Client: What is the target, and where does the binder sit?

Consultant: It is a bacterial malate dehydrogenase, possibly just one domain. A nanobody is modelled against a site spanning strands, loops and a helical stretch. All structures and outcomes here are computed, not measured.

Client: Here are the sequences, each numbered sequentially rather than by an antibody scheme.

Target: MAKKKQKSVELKNQNITFSLENRDFEVIRFYPSKMTLDVMIFEDNIKQGIQEFPFAHLPRNIKKLVNPN

Starting nanobody: QWQLVESGGGLVQAGGSLRLSCTASGFTVSSYVVGWYRQTAGNEREWVAFIDIDGDTYYADSVKGRFTISRDNAKNTVYLQMNSLKPEDTAVYYCATPVRRGSLSFRFEIYWGQGTPVTVSS

Modelled complex:
Amino acid sequence: MAKKKQKSVELKNQNITFSLENRDFEVIRFYPSKMTLDVMIFEDNIKQGIQEFPFAHLPRNIKKLVNPN
Amino acid sequence: QWQLVESGGGLVQAGGSLRLSCTASGFTVSSYVVGWYRQTAGNEREWVAFIDIDGDTYYADSVKGRFTISRDNAKNTVYLQMNSLKPEDTAVYYCATPVRRGSLSFRFEIYWGQGTPVTVSS
Repeated sequence: MAKKKQKSVELKNQNITFSLENRDFEVIRFYPSKMTLDVMIFEDNIKQGIQEFPFAHLPRNIKKLVNPN
Repeated sequence: QWQLVESGGGLVQAGGSLRLSCTASGFTVSSYVVGWYRQTAGNEREWVAFIDIDGDTYYADSVKGRFTISRDNAKNTVYLQMNSLKPEDTAVYYCATPVRRGSLSFRFEIYWGQGTPVTVSS
């Protein structure tokens, strides 16, 4: 049985970034079916890797950029 | 001990309405994002709606305009008003809140309720 493909929204080229607790984040893509994102984490300008991040925990202004409605 | 308890599910004819409730204990619903997910047999849970701490509401495209999420802080309860129900809305509906693990971690866990089944007959 074919696996159902999860819809994603590619956002890397939108240059959506934010900072939390002395780390910087770049939004890579958004998964509306799970309401999660892939984000790249930076610490002291060094890439730390891609991590799953809940949409709900984004800063308010970033939520509007990722999902304008 | 954190707990989420859903209620309000049942059997309804297409075009009908149901209101689901999610009552929290152990935490204050206004201090966390609370949302609804649903699951059909053989599929992963899919997001339906959530309300964030600022009171902003978000909906999946498949339910936009038909479902309304709201919060009653005095009752520590989040509601999902489901109107114009369709057979494809048939699922087990779960209340959930994603919570960060620790102050230094950006990892999260999702606290789930037990689910409330909704059946929409044609």

The first round makes the replacements L104E and I110Y in CDR3. What happens?

Consultant: Binder Leu104 grazes target Arg23, and Ile110 has no steady partner. Predicted affinity increases, so this becomes the parent sequence, the best so far and the base for further replacements. Glu104 makes a backbone hydrogen bond to target Arg23, and Tyr110 brushes target Thr36 and Pro54. Either could help, although binder Arg100 now sits near the like-charged Arg23.

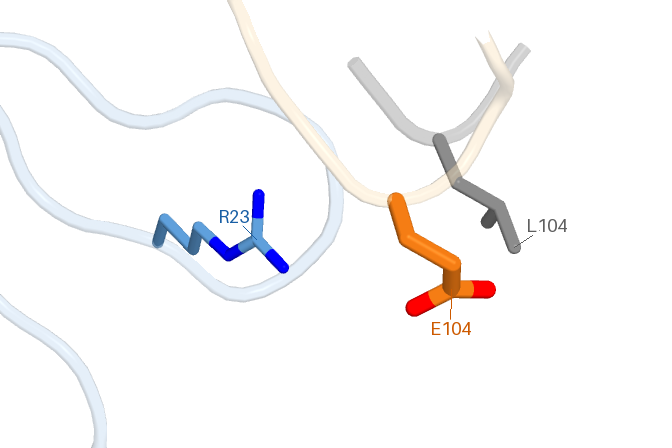
L104E beside target Arg23, with the old side chain gray, the new one orange and the target blue. In every panel, a dashed line is a polar contact in that particular model; the discussion ignores those that don't recur across predictions.

Client: What about Y58K in CDR2?

Consultant: Binder Tyr58 rests against target Phe55 and Lys63. The replacement is predicted to improve binding and is kept. Lys58 lies along target Met35, Phe55 and Asn67, though binder Phe50 and Asp54 lose some packing. A long, flexible chain may fit here better than a ring.

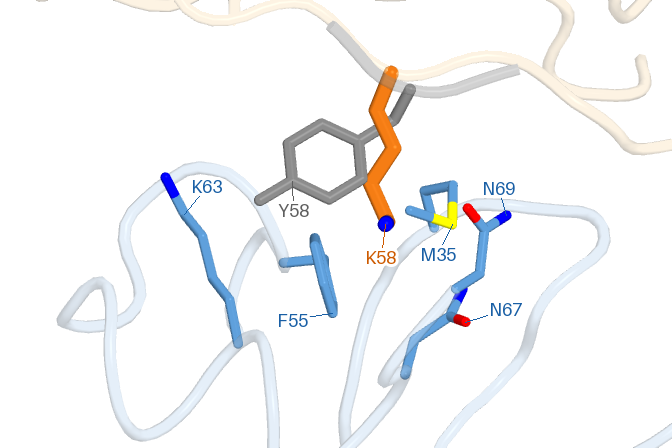
Y58K among target Met35, Phe55, Lys63 and Asn67.

Client: And P98R with R107Y?

Consultant: In CDR3, Pro98 sits against target Pro54, and Arg107 skims target Gln51. Computed binding goes down sharply, so the parent sequence stands. The nanobody cannot be placed reliably; losing the rigid proline may unsettle the loop.

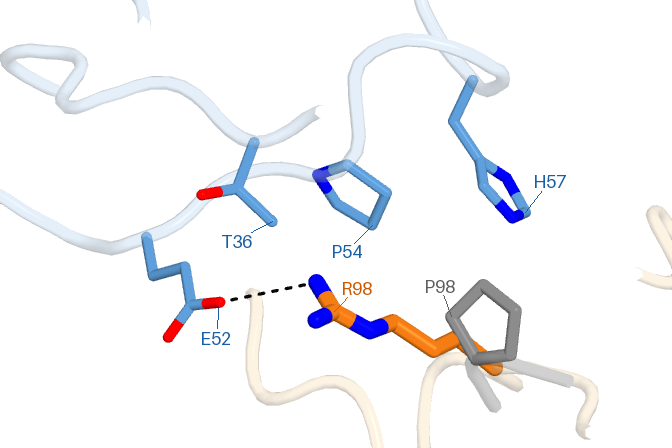
P98R near target Pro54 and His57.

Client: How do V29I, I53R and D56E fare?

Consultant: Binder Val29 and Ile53 lack steady contacts, while Asp56 forms a salt bridge with target Arg60. This version underperforms in silico and is dropped. Glu56 keeps the bridge, Ile29 stays unengaged and Arg53 grazes target His57. Binder Lys58 loses its packing against target Asn67, which may contribute.

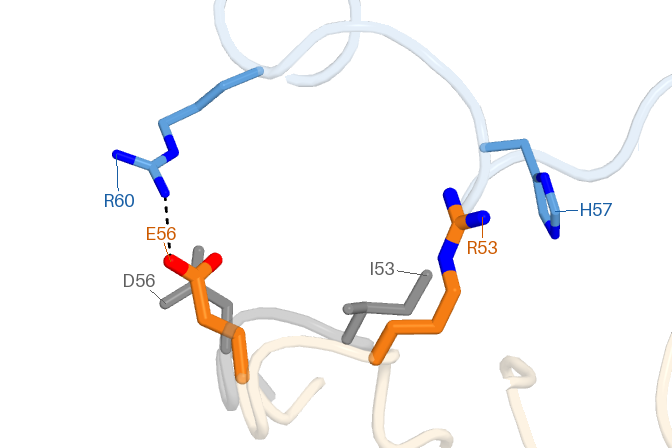
D56E and I53R with target His57 and Arg60.

Client: What follows from K58D and R100Y?

Consultant: Binder Lys58 lines target Met35, Phe55 and Asn67, and Arg100 in CDR3 forms a salt bridge with target Glu21. Predicted affinity decreases greatly, and neither is kept. No dependable pose emerges. Shortening one side chain while reversing its charge, or neutralizing the other, could be responsible.

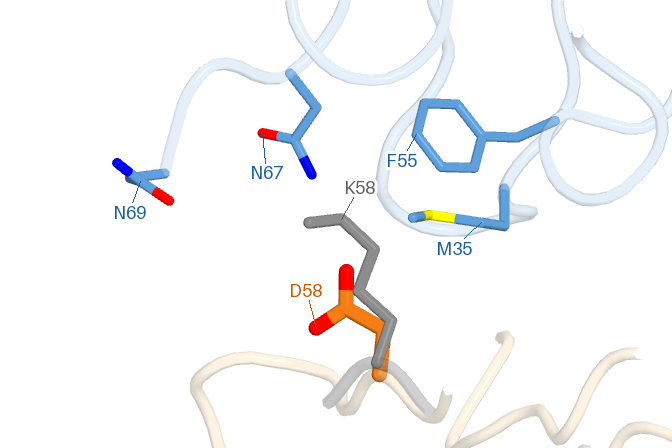
K58D beside target Met35, Phe55 and Asn67.

Client: And I53R, R107T and E109D together?

Consultant: Of these binder positions, only Arg107 reaches the target, lightly, at Gln51. The combination outperforms the parent sequence in silico and replaces it. Thr107 is just as lightly engaged, and Arg53 and Asp109 have no steady partners, so the contacts do not explain the gain.

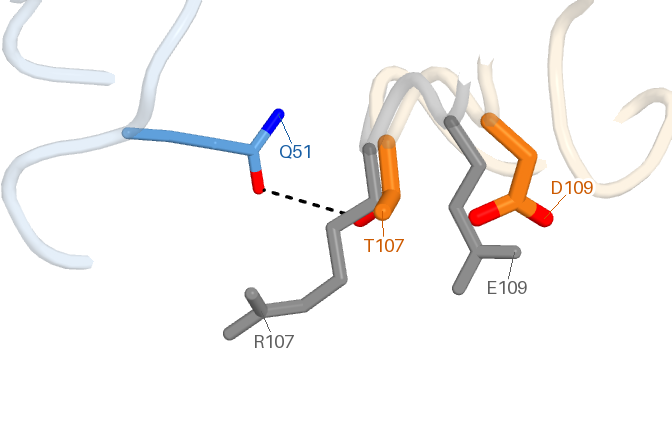
R107T and E109D with target Gln51.

Client: What do D54N, K58D and T107I do?

Consultant: Binder Asp54 pairs with target Arg60, and Thr107 skims target Gln51. Lys58, besides packing, now hydrogen-bonds to the target backbone at Asn67 and Asn69. The set is predicted to impair binding severely and is discarded. The pose shifts, the new residues make only glancing contacts, and binder Glu104 loses its bond to target Arg23. Aspartate may be too short to stand in for lysine, though its effect is not isolated.

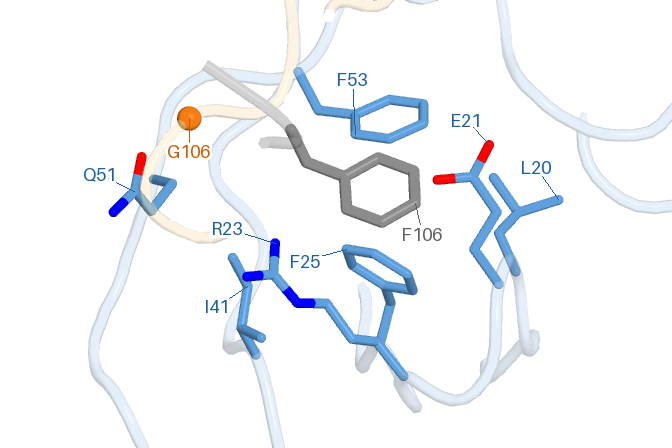
F106G among target Leu20, Glu21, Arg23 and Phe25.

Client: To keep the order straight, F106G with Y110I comes before that set, from the same parent sequence. How does it fare?

Consultant: Binder Phe106 nestles against target Leu20, Glu21, Arg23 and Phe25, with a backbone hydrogen bond to Gln51. Binder Tyr110 brushes target Thr36 and Pro54. Computed binding goes down steeply, and the pair is dropped. No reliable pose remains, plausibly because glycine leaves that patch uncovered and loosens the loop. That is why D54N, K58D and T107I start from an unchanged parent sequence.

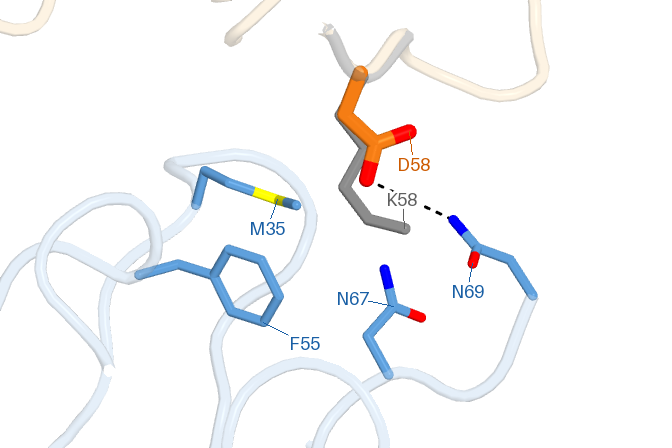
K58D with target Met35, Phe55, Asn67 and Asn69.

Client: What about P98D, T107R and Y110I?

Consultant: Binder Pro98 meets target Pro54, Thr107 skims target Gln51, and Tyr110 brushes target Thr36 and Pro54. Predicted affinity decreases markedly, so none is kept. Asp98 still meets Pro54 and Arg107 leans on Gln51, but Ile110 loses contact. A charge against the nonpolar proline ring may be costly.

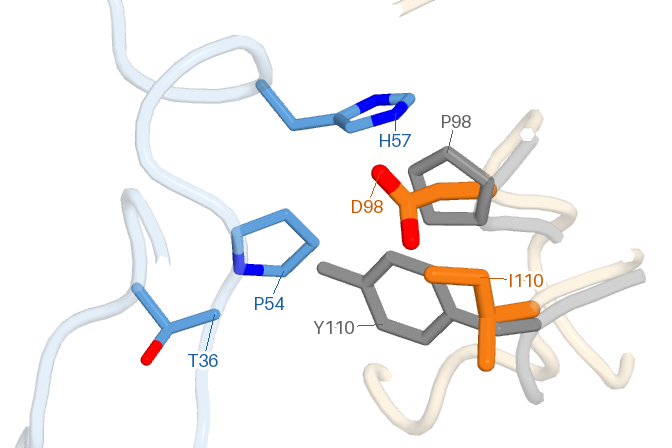
P98D and Y110I near target Thr36, Pro54 and His57.

Client: And R100H with F108Y?

Consultant: Binder Arg100 pairs with target Glu21, and Phe108 lies against target Phe53, Pro54 and His57. This round underperforms badly in silico and is set aside. Its pose is uncertain. Histidine, shorter and mostly neutral, probably cannot keep the salt bridge, and the added hydroxyl may fit poorly.

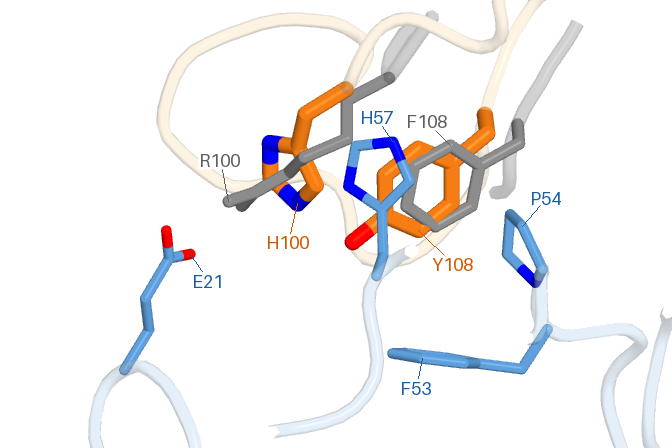
F108Y and R100H with target Glu21, Phe53, Pro54 and His57.

Client: What if the replacements are P98Y and R100Y?

Consultant: The old residues contact target Pro54 and Glu21, respectively. Computed binding goes down a long way, leaving the parent sequence unchanged. Tyr98 contacts target Pro54 and His57, bonding to the latter's backbone, and Tyr100 covers target Leu20 and Glu21. But the salt bridge is gone, and binder Lys58, Glu104 and Phe106 lose contacts, which may outweigh the new packing.

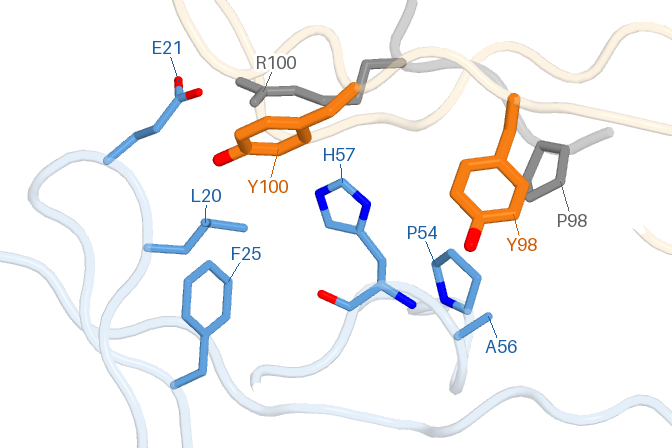
R100Y and P98Y beside target Leu20, Glu21, Pro54 and His57.

Client: How about D54E and G102S?

Consultant: Binder Asp54 has a salt bridge to target Arg60, while Gly102 in CDR3 has no steady contact. Computed binding goes up, and both enter the parent sequence. Glu54 only grazes Arg60, Ser102 stays unengaged, and binder Phe50 regains target Met35. That packing may help, but the contacts give no clear explanation.

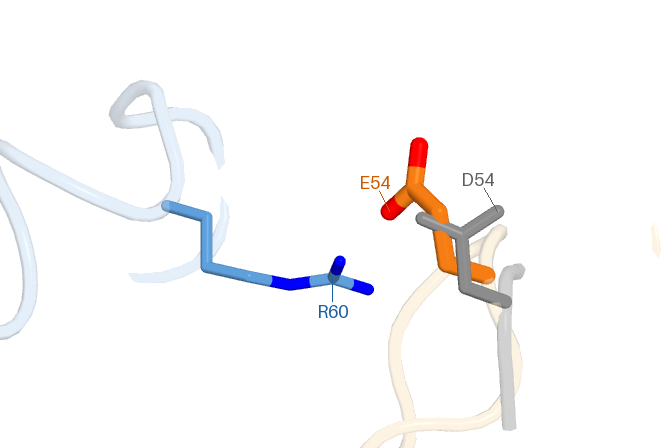
D54E beside target Arg60.

Client: And P98Y with T107R?

Consultant: Binder Pro98 rests on target Pro54, and Thr107 now hydrogen-bonds to target Gln51. The pair is predicted to impair binding and is not kept. Tyr98 touches target Pro54 and His57, while Arg107 lies against Gln51 without the bond. Binder Val33 and Phe108 lose contacts as Phe106 gains target Phe53, suggesting that the added bulk disturbs neighboring packing.

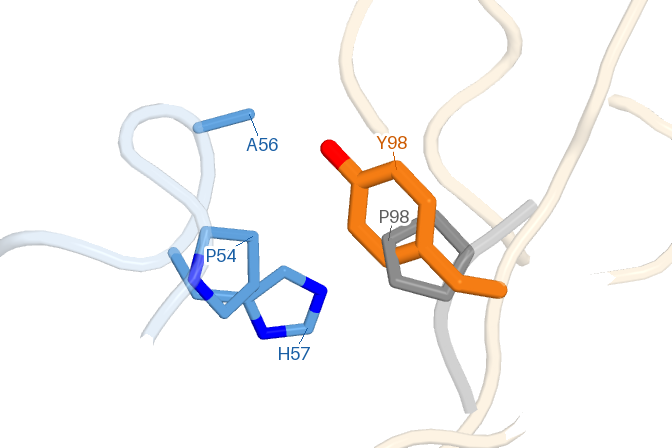
P98Y near target Pro54, Ala56 and His57.

Client: What does F106K do alone?

Consultant: Binder Phe106 covers target Leu20, Glu21, Arg23 and Phe25. Predicted affinity decreases sharply, so phenylalanine stays. Lys106 turns to target Ile41 and Gln48 and forms a salt bridge with Glu43. Binder Ser105 gains a backbone bond to target Arg23, while Thr107 loses its hydrogen bond. The new polar contacts apparently cannot replace the ring's packing.

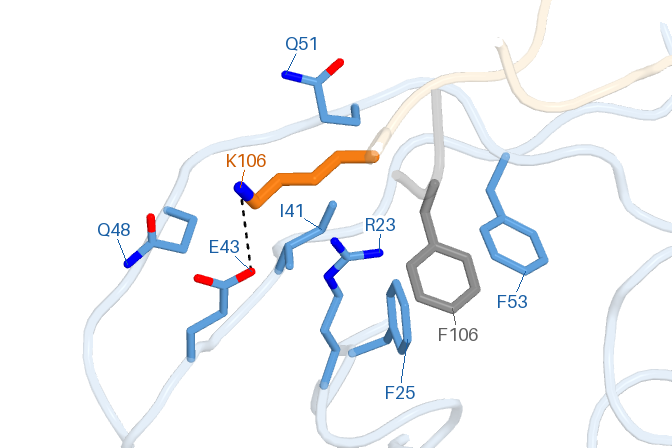
F106K among target Phe25, Ile41, Glu43 and Gln48.

Client: What about E54D and K58Y?

Consultant: Binder Glu54 grazes target Arg60; Lys58 lines target Met35, Phe55 and Asn67 and bonds to the backbone of Asn69. This return to the starting residues underperforms in silico and is dropped. Asp54 recovers its salt bridge and Tyr58 meets target Phe55 and Lys63, but binder Thr107 loses its bond. Lysine's contacts may matter more than that bridge.

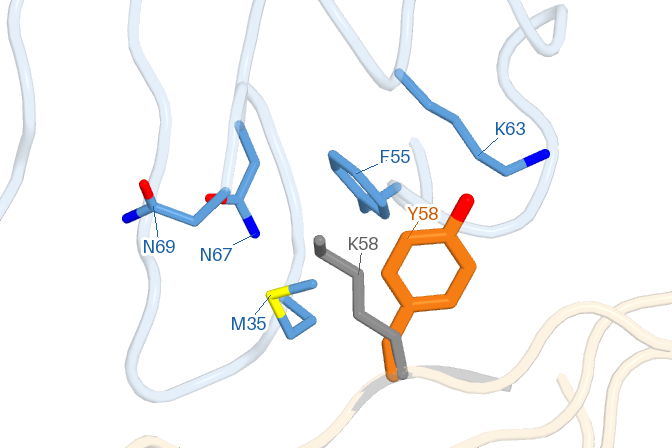
K58Y with target Met35, Phe55, Lys63 and Asn69.

Client: And V33L, E54D and K58S?

Consultant: Val33 in CDR1 sits against target Ala56 and His57, with binder Glu54 and Lys58 placed as before. Computed binding goes down heavily, and the parent sequence stands. Asp54 bridges to target Arg60, but Leu33 keeps only Ala56, Ser58 has no steady contact, and binder Phe50 and Thr107 lose contacts. Serine is probably too short, though leucine may share the blame.

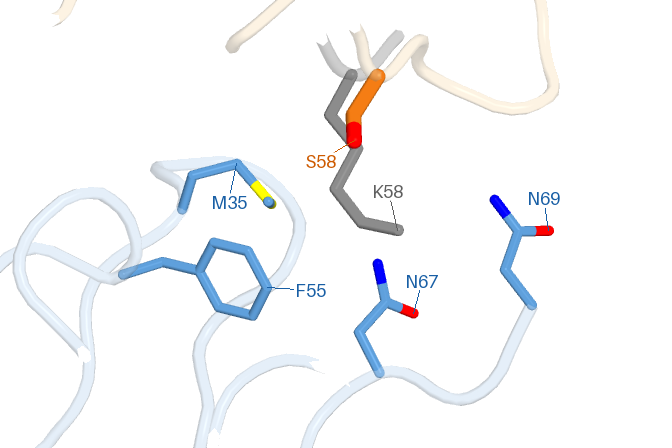
K58S beside target Met35, Phe55, Asn67 and Asn69.

Client: Which design is best overall?

Consultant: The one carrying I53R, D54E, Y58K, G102S, L104E, R107T, E109D and I110Y. It far outperforms the start in silico, with a confidently predicted interface.

Final nanobody: QWQLVESGGGLVQAGGSLRLSCTASGFTVSSYVVGWYRQTAGNEREWVAFIDREGDTKYADSVKGRFTISRDNAKNTVYLQMNSLKPEDTAVYYCATPVRRSSESFTFDYYWGQGTPVTVSS

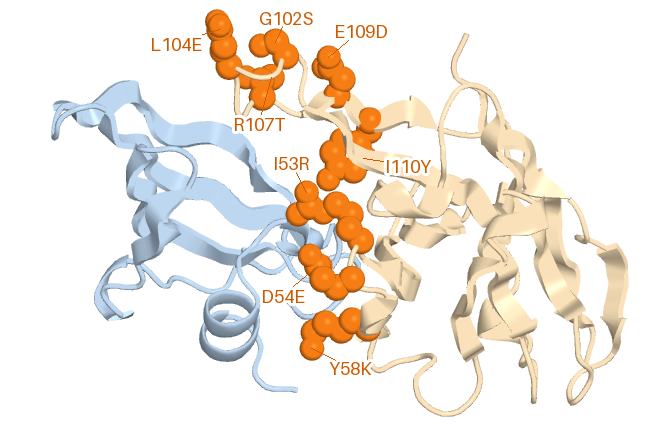
The final complex, with the target pale blue, the binder pale orange and changed side chains as orange spheres.

Client: What does this target want from a binder?

Consultant: The predictions favor Phe106 over the target's Leu20 and Phe25 patch, and a long Lys58 reaching target Met35, Phe55 and Asn67. Single replacements support both.

With less direct evidence, they favor compact Pro98 and aromatic Phe108 around target Pro54, small Val33 at target Ala56, positive Arg100 opposite target Glu21, and hydrogen-bonding Thr107 at target Gln51. Acidic binder Asp52 and Asp56 pair with target Lys63 and Arg60, while aromatic binder Trp47 and Phe50 cover target Met35; of these, only Asp56 is ever varied.

They disfavor glycine or lysine at binder position 106, short side chains at 58, charge or bulk at 98, and giving up Arg100. A new salt bridge or extra packing does not ensure higher predicted affinity when established contacts are lost.